Researcher: The target is a terminase from a viral metagenome, possibly just one domain: MPKVNNGQVIMAKEAVQGLANRRDIPAKYHVALLRWTRKFIDELAAVQDARNSIILKYAGEEGTTVNVDDEHYKDCLKEVSDLMLEESKLDEELVKIPGTVTKDGAEQDIFIDGADLLMLEPFIEIIEG

The starting binder is an antibody Fv: VH: QVQLVQSGAEVKKPGASVKVSCKASGYTFTSHSMHWVRQAPGQGLEWMGYIDAKSGTTEYNQKFKDRVTMTRDTSTSTVYMELSSLRSEDTAVYYCARLGVNENSLAYWGQGTLVTVSS VL: DVVMTQSPLSLPVTLGQPASISCRSSQSLDNIVLEMDLHWFQQRPGQSPRRLIYKASNRASGVPDRFSGSGSGTDFTLKISRVEAEDVGVYYCSQFVQVPMTFGGGTKVEIK

Computed backbone of the complex, before any changes:
């Protein structure tokens, strides 16, 4: 089972949403992807809440961030960074995504943006279609 | 509502010092740091450093560390920037500026103070 | 130090036409506390700088919606959808993910 940290969960948000919204993934794989995506979203929300709680602690008012010239910035950054390095509670097997699909009787490649693939790498396995 | 009002233009000779003031109003002075940014004629913007108005703690651009001193007077809500051992290259407009709350970017700027260094 | 590189250095534009200004940083400006810490400023002739965009894409108060910012990581763009005469001036990008705060070299926008 893959070990990922909270930072990898945060960074993958948009790539996971993009993957879950694709229309070219067969239902067989898409159902498993959607089940996993629900667990990913729950864990993402928990990590975001923990990060926001740390930031609020240091911001002191209606804070949504801490400016670099704030005396607490370095402590805030360290605590948030430590949170991001913690092991994620998202403890799931790799999601299997086909590299090719059959459409209109012909085999076609599934194309994933390289930037998205980099973010998805800890969570997915590309398999032969 | 936030206003930063700077002292007037200065003419100095090489080797002298200049002290520019920046009076703040429209916010709680001790809740924010004040930054200084300079601009030589026809040139871009150059960050010099900041002073925390509450503690007086400073952070200087290393380029100016040996020649710049920033201070503040909380009773008058005024920040000062002093640049010593002036050279002709120090001829510039000097701006005070403050970050926006939770924006990490210079939202408020003074009107600028021209410092001319010439023989 | 984070080096900020702007292009073009000079941008002659026709009134009513779009304009686009690029800013690249020598390192990523993504920060887990600060978010995307890239900011845009306008300086009209004879005036102090004025903030247009903060955190890559957020328009400052009072800035017309013809100004927009985009980008992430190390590559950022400021766009003016339809240039007006009042948009003449020099535009700067800036970062403050770390000390020292640094600015791009500027892009002079002028009407041709």
């Amino acid at each position: 089972m893959p070990k990922v940290n909270n930072g990898q969960v945060i960074m993958a948000k948009e790539a996971v949403q993009g993957l879950a919204n694709r229309r070219d993934i067969p239902a067989k794989y898409h159902v498993a992807l959607l089940r996993w995506t629900r667990k990913f979203i729950d864990e993402l929300a928990a990590v975001q809440d923990a990060r926001n709680s740390i930031i609020l602690k240091y911001a002191g008012e209606e804070g949504t961030t801490v400016n670099v010239d704030d005396e607490h910035y370095k402590d805030c950054l360290k605590e948030v960074s430590d949170l991001m390095l913690e092991e994620s509670k998202l403890d799931e097997e790799l999601v299997k995504i086909p590299g090719t699909v059959t459409k209109d009787g012909a085999e076609q490649d599934i194309f994933i943006d390289g930037a998205d693939l980099l973010m998805l790498e800890p969570f997915i396995e590309i398999i032969e279609g | 509502q936030v206003q930063l009002v700077q002292s007037g233009a200065e003419v100095k000779k090489p080797g002298a010092s200049v002290k520019v003031s920046c009076k703040a109003s429209g916010y709680t002075f001790t809740s924010h740091s004040m930054h200084w940014v300079r601009q030589a004629p026809g040139q871009g913007l150059e960050w010099m450093g900041y002073i925390d108005a509450k503690s007086g703690t400073t952070e200087y651009n290393q380029k100016f560390k040996d020649r710049v001193t920033m201070t503040r007077d909380t009773s008058t809500s005024t920040v000062y920037m002093e640049l010593s051992s002036l050279r002709s290259e120090d001829t510039a407009v000097y701006y005070c500026a403050r970050l926006g709350v939770n924006e990490n970017s210079l939202a408020y700027w003074g009107q600028g103070t021209l410092v001319t260094v010439s023989s | 130090d984070v080096v900020m590189t702007q292009s073009p250095l000079s941008l002659p534009v026709t009134l009513g036409q779009p304009a686009s200004i690029s800013c690249r940083s020598s390192q990523s400006l993504d920060n887990i506390v600060l978010e995307m810490d890239l900011h845009w400023f306008q300086q009209r002739p004879g005036q102090s700088p004025r903030r247009l965009i903060y955190k890559a894409s957020n328009r400052a108060s009072g800035v017309p919606d013809r100004f927009s910012g985009s980008g992430s990581g190390t590559d950022f763009t400021l766009k003016i959808s339809r240039v007006e005469a009042e948009d003449v001036g020099v535009y700067y990008c800036s970062q403050f993910v770390q000390v020292p705060m640094t600015f791009g070299g500027g892009t002079k926008v002028e009407i041709k």

Where does it sit?

Modeller: Across a target loop running from Glu62 to Glu71, and against helical residues including Tyr73, Leu77 and Val80. The structures and all effects on binding are computed, not measured. Numbering is sequential along each chain, not by an antibody scheme. Binder residues are marked VH or VL; all others are the target's.

Researcher: VH Leu99 rests against Asn67 and Asp69, and VL Phe96 against Val68. Do VH Leu99→His and VL Phe96→Gly improve binding?

Modeller: No, predicted binding is far worse, with no reliable pose. Glycine removes the ring covering Val68 and histidine makes a nonpolar contact polar; either could be responsible.

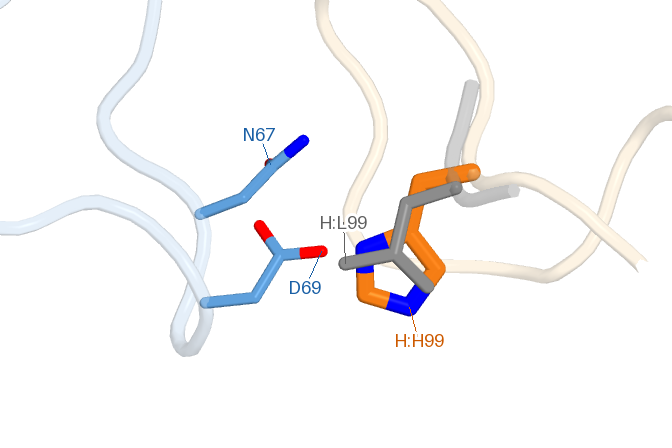
VH Leu99→His beside Asn67 and Asp69, with the old side chain gray, the new one orange and target residues blue. The close-ups each come from a single predicted structure, whose polar contacts are dashed; the discussion ignores those that don't recur across predictions.

Researcher: VH Asn102 lies against Gly63 and Thr65, and VL Leu34 against Val68 and Tyr73. How would VH Asn102→Asp with VL Leu34→Thr change the interaction?

Modeller: The prediction is that they strengthen it, so this becomes the running best. VH Asp102 hydrogen-bonds to the Thr64 and Thr65 backbone and the Thr64 side chain, while VL Thr34 only grazes the target. A carboxylate suits those donors and may explain the gain, though neither replacement is isolated.

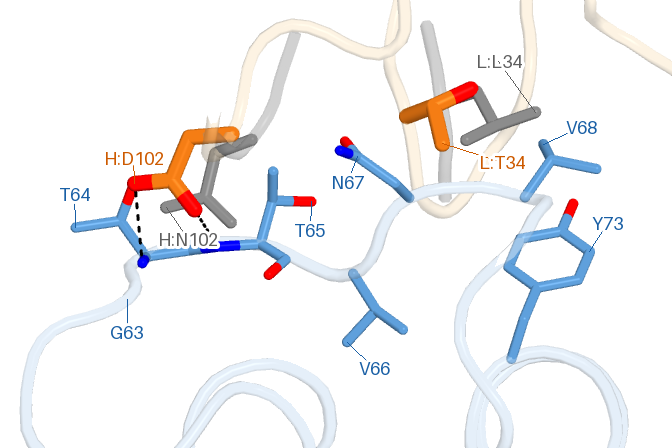
VH Asn102→Asp and VL Leu34→Thr with Gly63 through Val68 and Tyr73.

Researcher: VH Ser33 now hydrogen-bonds to the Asp69 backbone, and VL Lys55 brushes Thr65. Suppose someone swapped in VH Ser33→Asp and VL Lys55→Phe. An upgrade?

Modeller: No, a large predicted downgrade, without a dependable pose. A carboxylate beside Asp69 probably repels it, and losing the lysine may also matter.

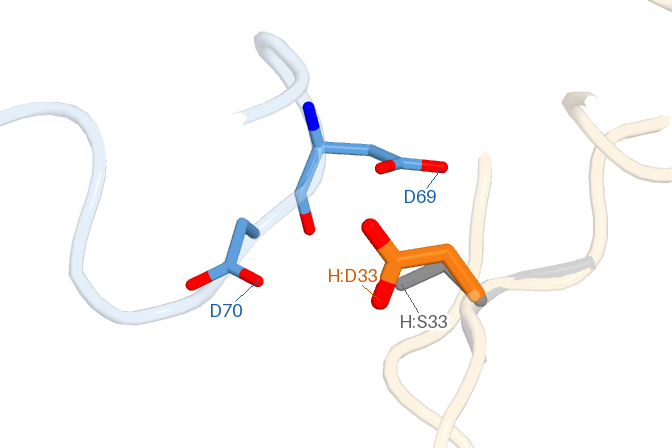
VH Ser33→Asp near Asp69 and Asp70, with the variant laid onto the earlier pose.

Researcher: VH Asp102 holds the threonines, while VH Asn104 contacts and hydrogen-bonds to Asn67 and Val68. Do VH Asp102→Asn and VH Asn104→Asp improve binding?

Modeller: No, modelled binding is worse. VH Asp104 keeps the same contacts, and VH Asn102 bonds to the loop backbone but not the Thr64 side chain. That loss, or added charge near Asp69, could explain it.

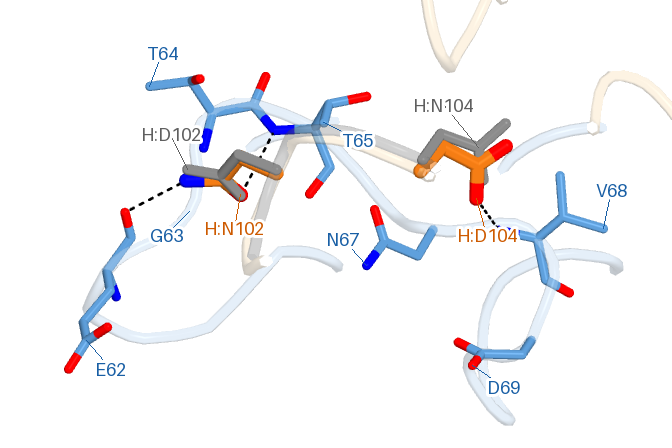
VH Asp102→Asn and VH Asn104→Asp along Glu62 to Thr65 and Asn67 to Asp69.

Researcher: VH Ser33, VH Leu99 and VL Phe96 together cover Asn67 through Asp69. How would VH Ser33→Asn, VH Leu99→Phe and VL Phe96→Glu change things?

Modeller: They are expected to weaken binding greatly, and no pose is trustworthy. The larger VH side chains may crowd the loop, and glutamate is a poor partner for nonpolar Val68.

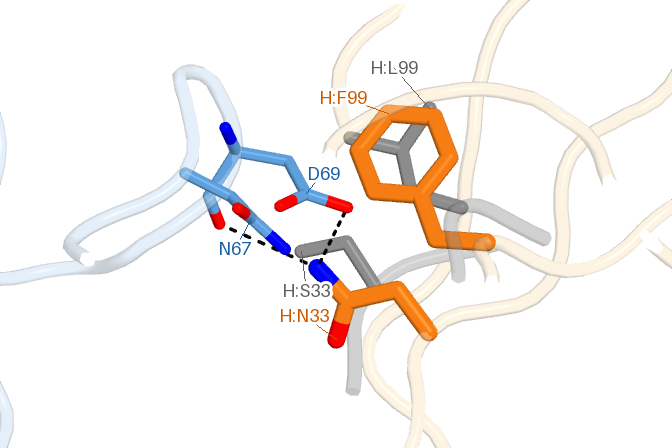
VH Leu99→Phe and VH Ser33→Asn beside Asn67 and Asp69.

Researcher: VH Glu103 skims Asn67, VL Asn31 hydrogen-bonds to Tyr73, and VL Phe96 covers Val68. Would VH Glu103→Asn, VL Asn31→Ile and VL Phe96→Asn be an upgrade?

Modeller: No, a steep downgrade in the predictions, with no settled placement. Isoleucine's side chain cannot hydrogen-bond and the aromatic ring is gone, so both VL replacements are suspects.

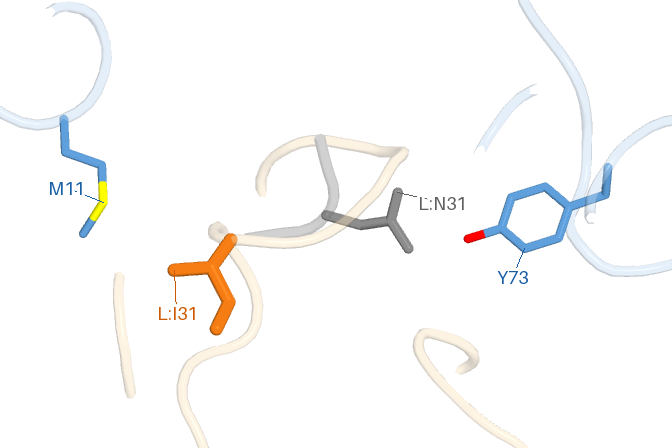
VL Asn31→Ile near Met11 and Tyr73, with the variant laid onto the earlier pose.

Researcher: VH Ser31 has no consistent contact, and VH Asp52 sits near the like charge of Glu71. Do VH Ser31→Asn and VH Asp52→Ile improve binding?

Modeller: Yes, predicted binding improves, and both join the running best. VH Ile52 rests against Glu71, presumably relieving repulsion. VH Asn31 hydrogen-bonds to Glu62, which also gains a bond from VH His32 and contact with VH Val101. Either effect could drive the improvement.

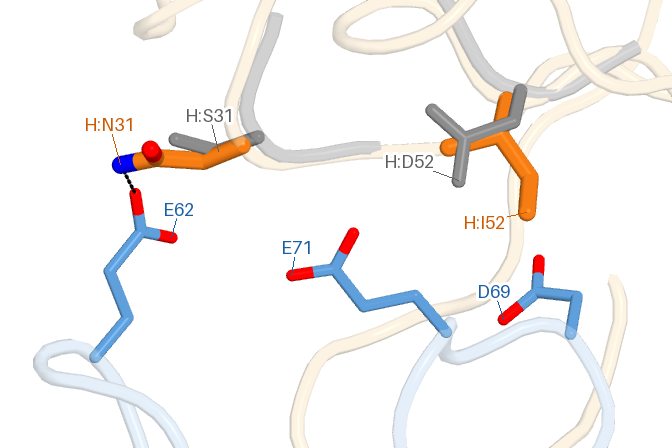
VH Asp52→Ile and VH Ser31→Asn with Glu62, Asp69 and Glu71.

Researcher: VH Ser33 bonds to Asp69, and VL Val99 has no regular partner. How would VH Ser33→Ala with VL Val99→Pro change the interaction?

Modeller: They likely wouldn't change modelled binding, so the running best stays. VH Ala33 still touches Asp69, and VL Pro99 just reaches Val68. The serine's hydrogen bond looks dispensable.

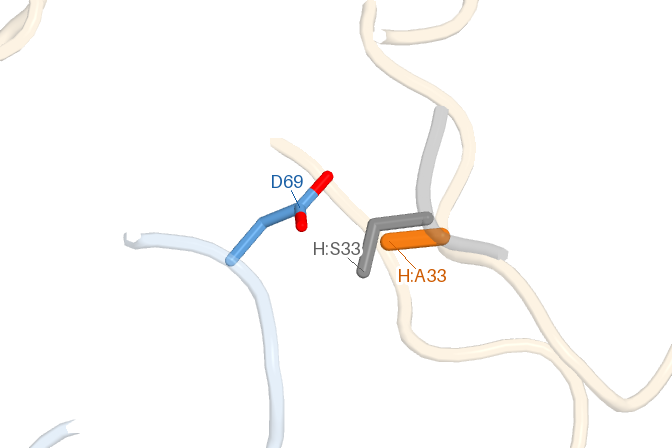
VH Ser33→Ala beside Asp69.

Researcher: VH Asp102 bonds to both threonines, VH Glu103 skims Asn67, and VL Asn31 bonds to Tyr73. Suppose we take VH Asp102→Asn, VH Glu103→Asp and VL Asn31→Asp. An upgrade?

Modeller: No, a predicted downgrade. VH Asn102 loses the threonine bonds, VL Asp31 hardly reaches Tyr73, and Glu62 loses its bonds too. New backbone bonds from VH Asp103 and VL Val33 apparently don't compensate.

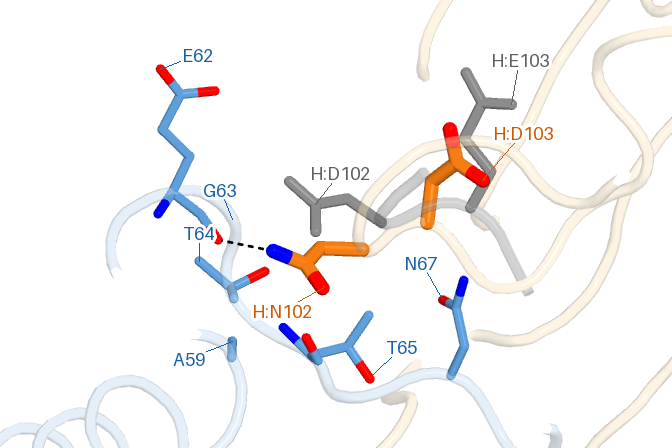
VH Asp102→Asn and VH Glu103→Asp near Ala59, Glu62 to Thr65, and Asn67.

Researcher: VH Asn104 bonds to Asn67 and Val68, and VL Asn31 to Tyr73. Do VH Asn104→His and VL Asn31→Leu improve binding?

Modeller: No, computed binding is much worse and the pose is uncertain. Histidine may be too bulky against the loop, and leucine lacks a polar group for Tyr73.

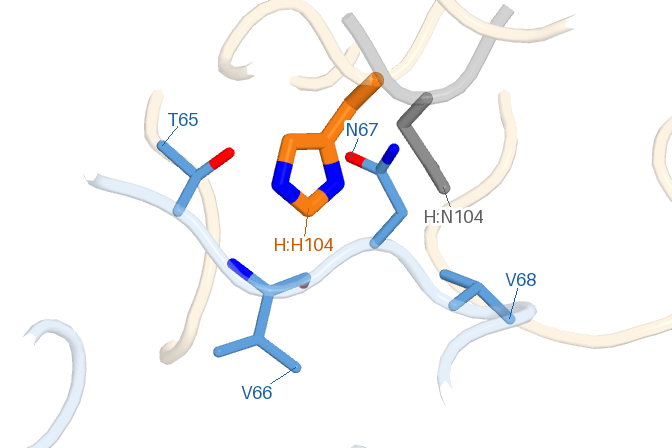
VH Asn104→His beside Thr65 through Val68.

Researcher: VH Leu99 meets Asn67 and Asp69, and VH Asp102 meets Gly63 through Thr65. How would VH Leu99→Gln and VH Asp102→Tyr change the interaction?

Modeller: They would weaken it sharply, according to the prediction. The binder shifts: VH Gln99 bonds to Asn67, and VH Tyr102 lies against Asn52, Ile55, Leu56 and Thr64. Bonds to Glu62 and the Asp69 backbone disappear, so the new contacts seem to cost the original fit.

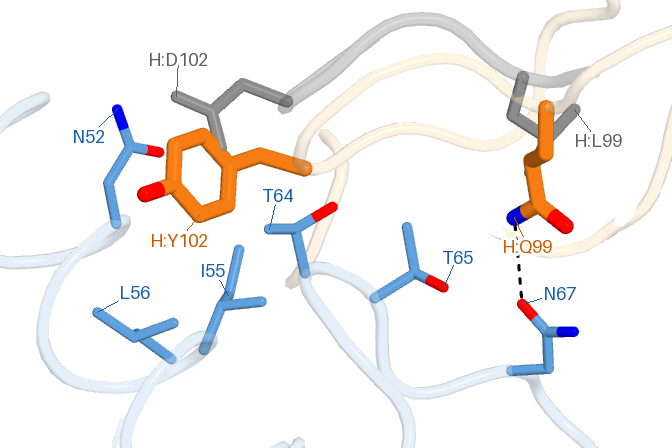
VH Asp102→Tyr and VH Leu99→Gln with Asn52, Ile55, Leu56, Thr64, Thr65 and Asn67, the old binder laid onto the new pose.

Researcher: Take those same two loop contacts, plus the VL Asn31 bond to Tyr73. Would VH Leu99→Asn, VH Asp102→Glu and VL Asn31→Pro be an upgrade?

Modeller: No, a major predicted downgrade, with no credible pose. Glutamate keeps the charge but may overshoot the threonines, asparagine gives up nonpolar surface, and proline could distort CDR-L1.

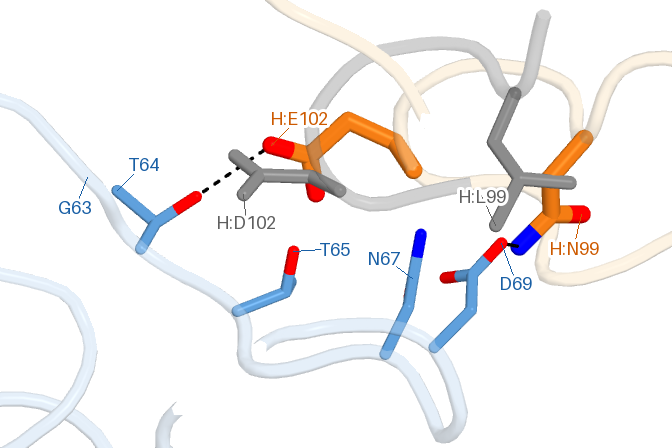
VH Asp102→Glu and VH Leu99→Asn with Gly63 to Thr65, Asn67 and Asp69.

Researcher: VH Ser33 bonds to Asp69, while VH Met34 has no lasting target contact. Do VH Ser33→Ala and VH Met34→Leu improve binding?

Modeller: No, the prediction is roughly neutral, and neither is kept. VH Ala33 again touches Asp69, and VH Leu34 stays out of the interface. Small size seems to matter more at VH 33 than the hydroxyl.

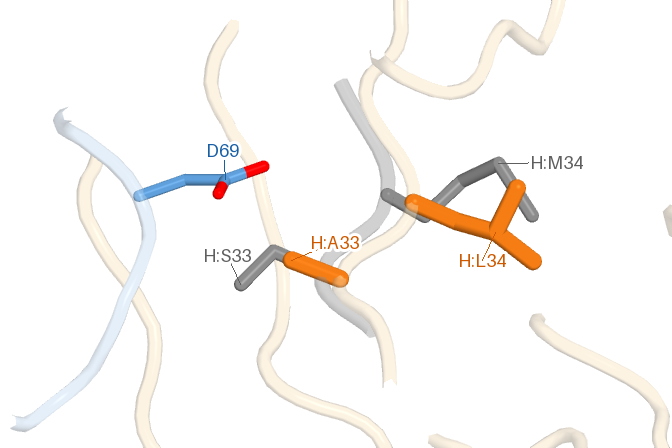
VH Ser33→Ala and VH Met34→Leu, with Asp69.

Researcher: VH His32 bonds to Glu62. VL Ile32 touches Leu77, Val80 and Ser81, and VL Val33 touches Ile55, Tyr73, Cys76, Leu77 and Val80. What would VH His32→Asn, VL Ile32→Leu and VL Val33→Ala do?

Modeller: Weaken predicted binding considerably. The Glu62 contacts fall away, and both new VL residues only skim the helices. Loosening two parts of the interface at once probably explains the drop.

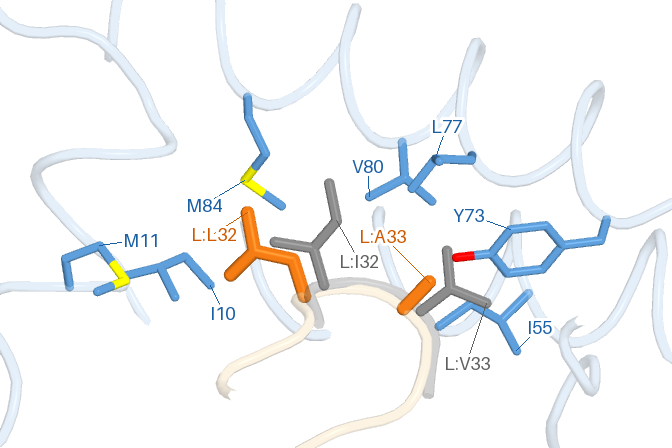
VL Ile32→Leu and VL Val33→Ala facing Ile10, Met11, Ile55, Tyr73, Leu77, Val80 and Met84.

Researcher: VH Thr28 grazes Glu62, VH Ile52 touches Glu71, and VH Leu99 meets Asn67 and Asp69. Suppose someone swapped in VH Thr28→Ile, VH Ile52→Tyr and VH Leu99→Lys. An upgrade?

Modeller: No, a severe downgrade as modelled, with no reliable pose. Lysine might seem to complement Asp69, but burying its charge could be costly. Every variant so far that replaces VH Leu99 fares badly, though none changes it alone.

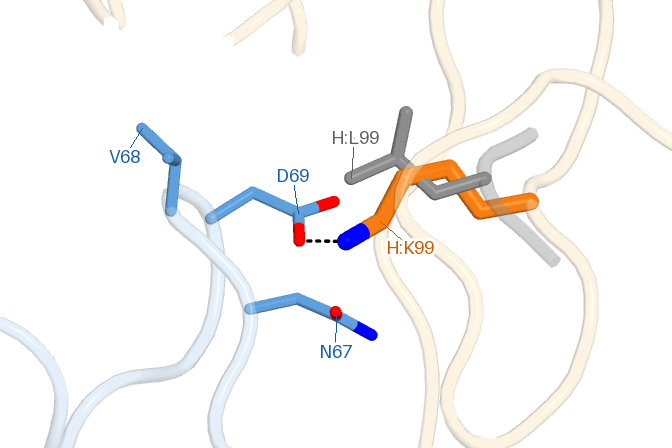
VH Leu99→Lys beside Asn67, Val68 and Asp69.

Researcher: VH Thr28 grazes Glu62, VL Asn31 bonds to Tyr73, and VL Phe96 covers Val68 and Asp69. Do VH Thr28→Val, VL Asn31→Phe and VL Phe96→Trp improve binding?

Modeller: No, expected binding is far worse. VL Phe31 reaches Ile10, Met11 and Met84 but gives up its Tyr73 bond. VL Trp96 keeps only Val68, VH Val28 has no steady contact, and the Glu62 bonds vanish. The added bulk may pull the binder off its other contacts.

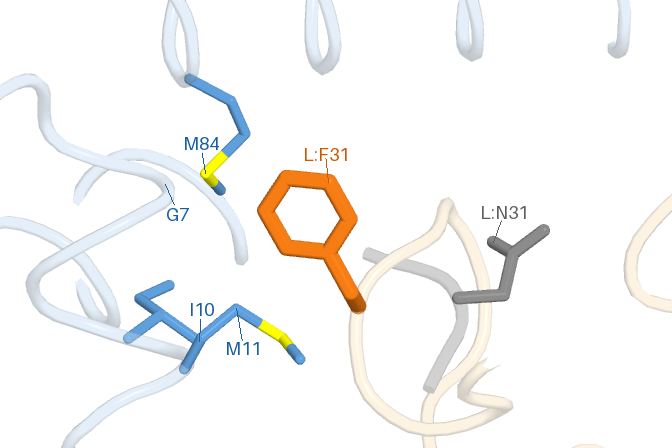
VL Asn31→Phe with Gly7, Ile10, Met11 and Met84, the old binder laid onto the new pose.

Researcher: VH Ile52 touches Glu71, VL Ile32 touches Leu77, Val80 and Ser81, and VL Thr34 lightly brushes the loop and Tyr73. How would VH Ile52→Tyr, VL Ile32→Phe and VL Thr34→Val change the interaction?

Modeller: They are predicted to strengthen it, giving a new running best. VH Tyr52 hydrogen-bonds to Glu71, VL Phe32 settles against Gly7, Ile10, Met11 and Met84, and VL Val34 rests on Val68. All are plausible contributors. The ring reaches that nonpolar patch while VL Asn31 keeps its bond, and the earlier loss with VH Tyr52 probably came from the accompanying replacements.

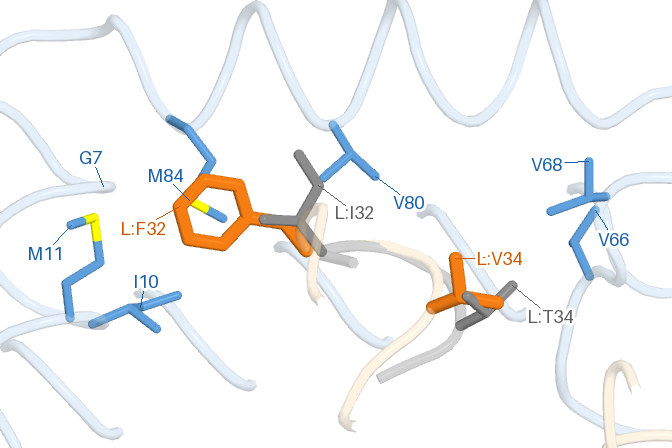
VL Ile32→Phe and VL Thr34→Val with Gly7, Ile10, Met11, Val66, Val68, Val80 and Met84.

Researcher: Which design is best overall?

Modeller: That one, with a confidently modelled interface and far better predicted binding than the start. It carries VH Ser31→Asn, VH Asp52→Tyr, VH Asn102→Asp, VL Ile32→Phe and VL Leu34→Val: VH: QVQLVQSGAEVKKPGASVKVSCKASGYTFTNHSMHWVRQAPGQGLEWMGYIYAKSGTTEYNQKFKDRVTMTRDTSTSTVYMELSSLRSEDTAVYYCARLGVDENSLAYWGQGTLVTVSS VL: DVVMTQSPLSLPVTLGQPASISCRSSQSLDNFVVEMDLHWFQQRPGQSPRRLIYKASNRASGVPDRFSGSGSGTDFTLKISRVEAEDVGVYYCSQFVQVPMTFGGGTKVEIK

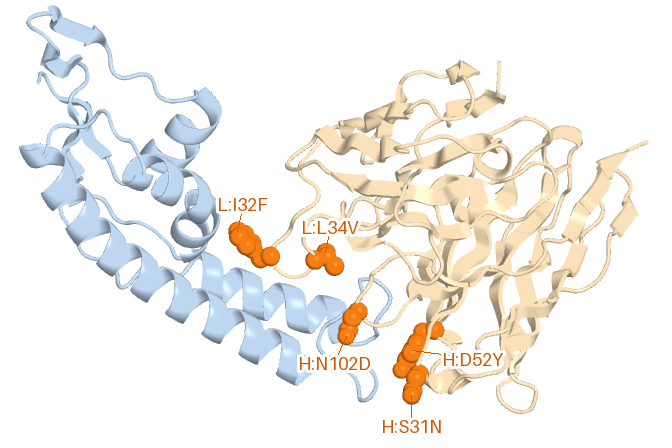
The whole final complex, target pale blue and binder pale orange, with side chains that differ from the start as orange spheres.

Researcher: So what does this target want from a binder?

Modeller: The predictions favor short polar partners along its loop: VH Asp102 for Thr64 and Thr65, and VH Asn104 for Asn67 and Val68. Its acidic residues suit hydrogen-bond donors: VH Asn31 and VH His32 at Glu62, VH His35 at Asp69, and VH Tyr52 at Glu71. VH 33 does well with serine or alanine.

Nonpolar contact is favored from VH Leu99, VL Val34 and VL Phe96 on the loop, and from VL Phe32 and VL Val33 on the helices. Alongside them, VL Asn31 bonds to Tyr73 and VL Glu35 forms a salt bridge with Arg51.

The predictions argue against negative charge near Asp69 or Glu71, crowding the loop, shrinking VL Val33, and replacing VH Leu99, VH Asp102, VL Asn31 or VL Phe96. Since the replacements all come in combinations, each single-position preference remains an inference.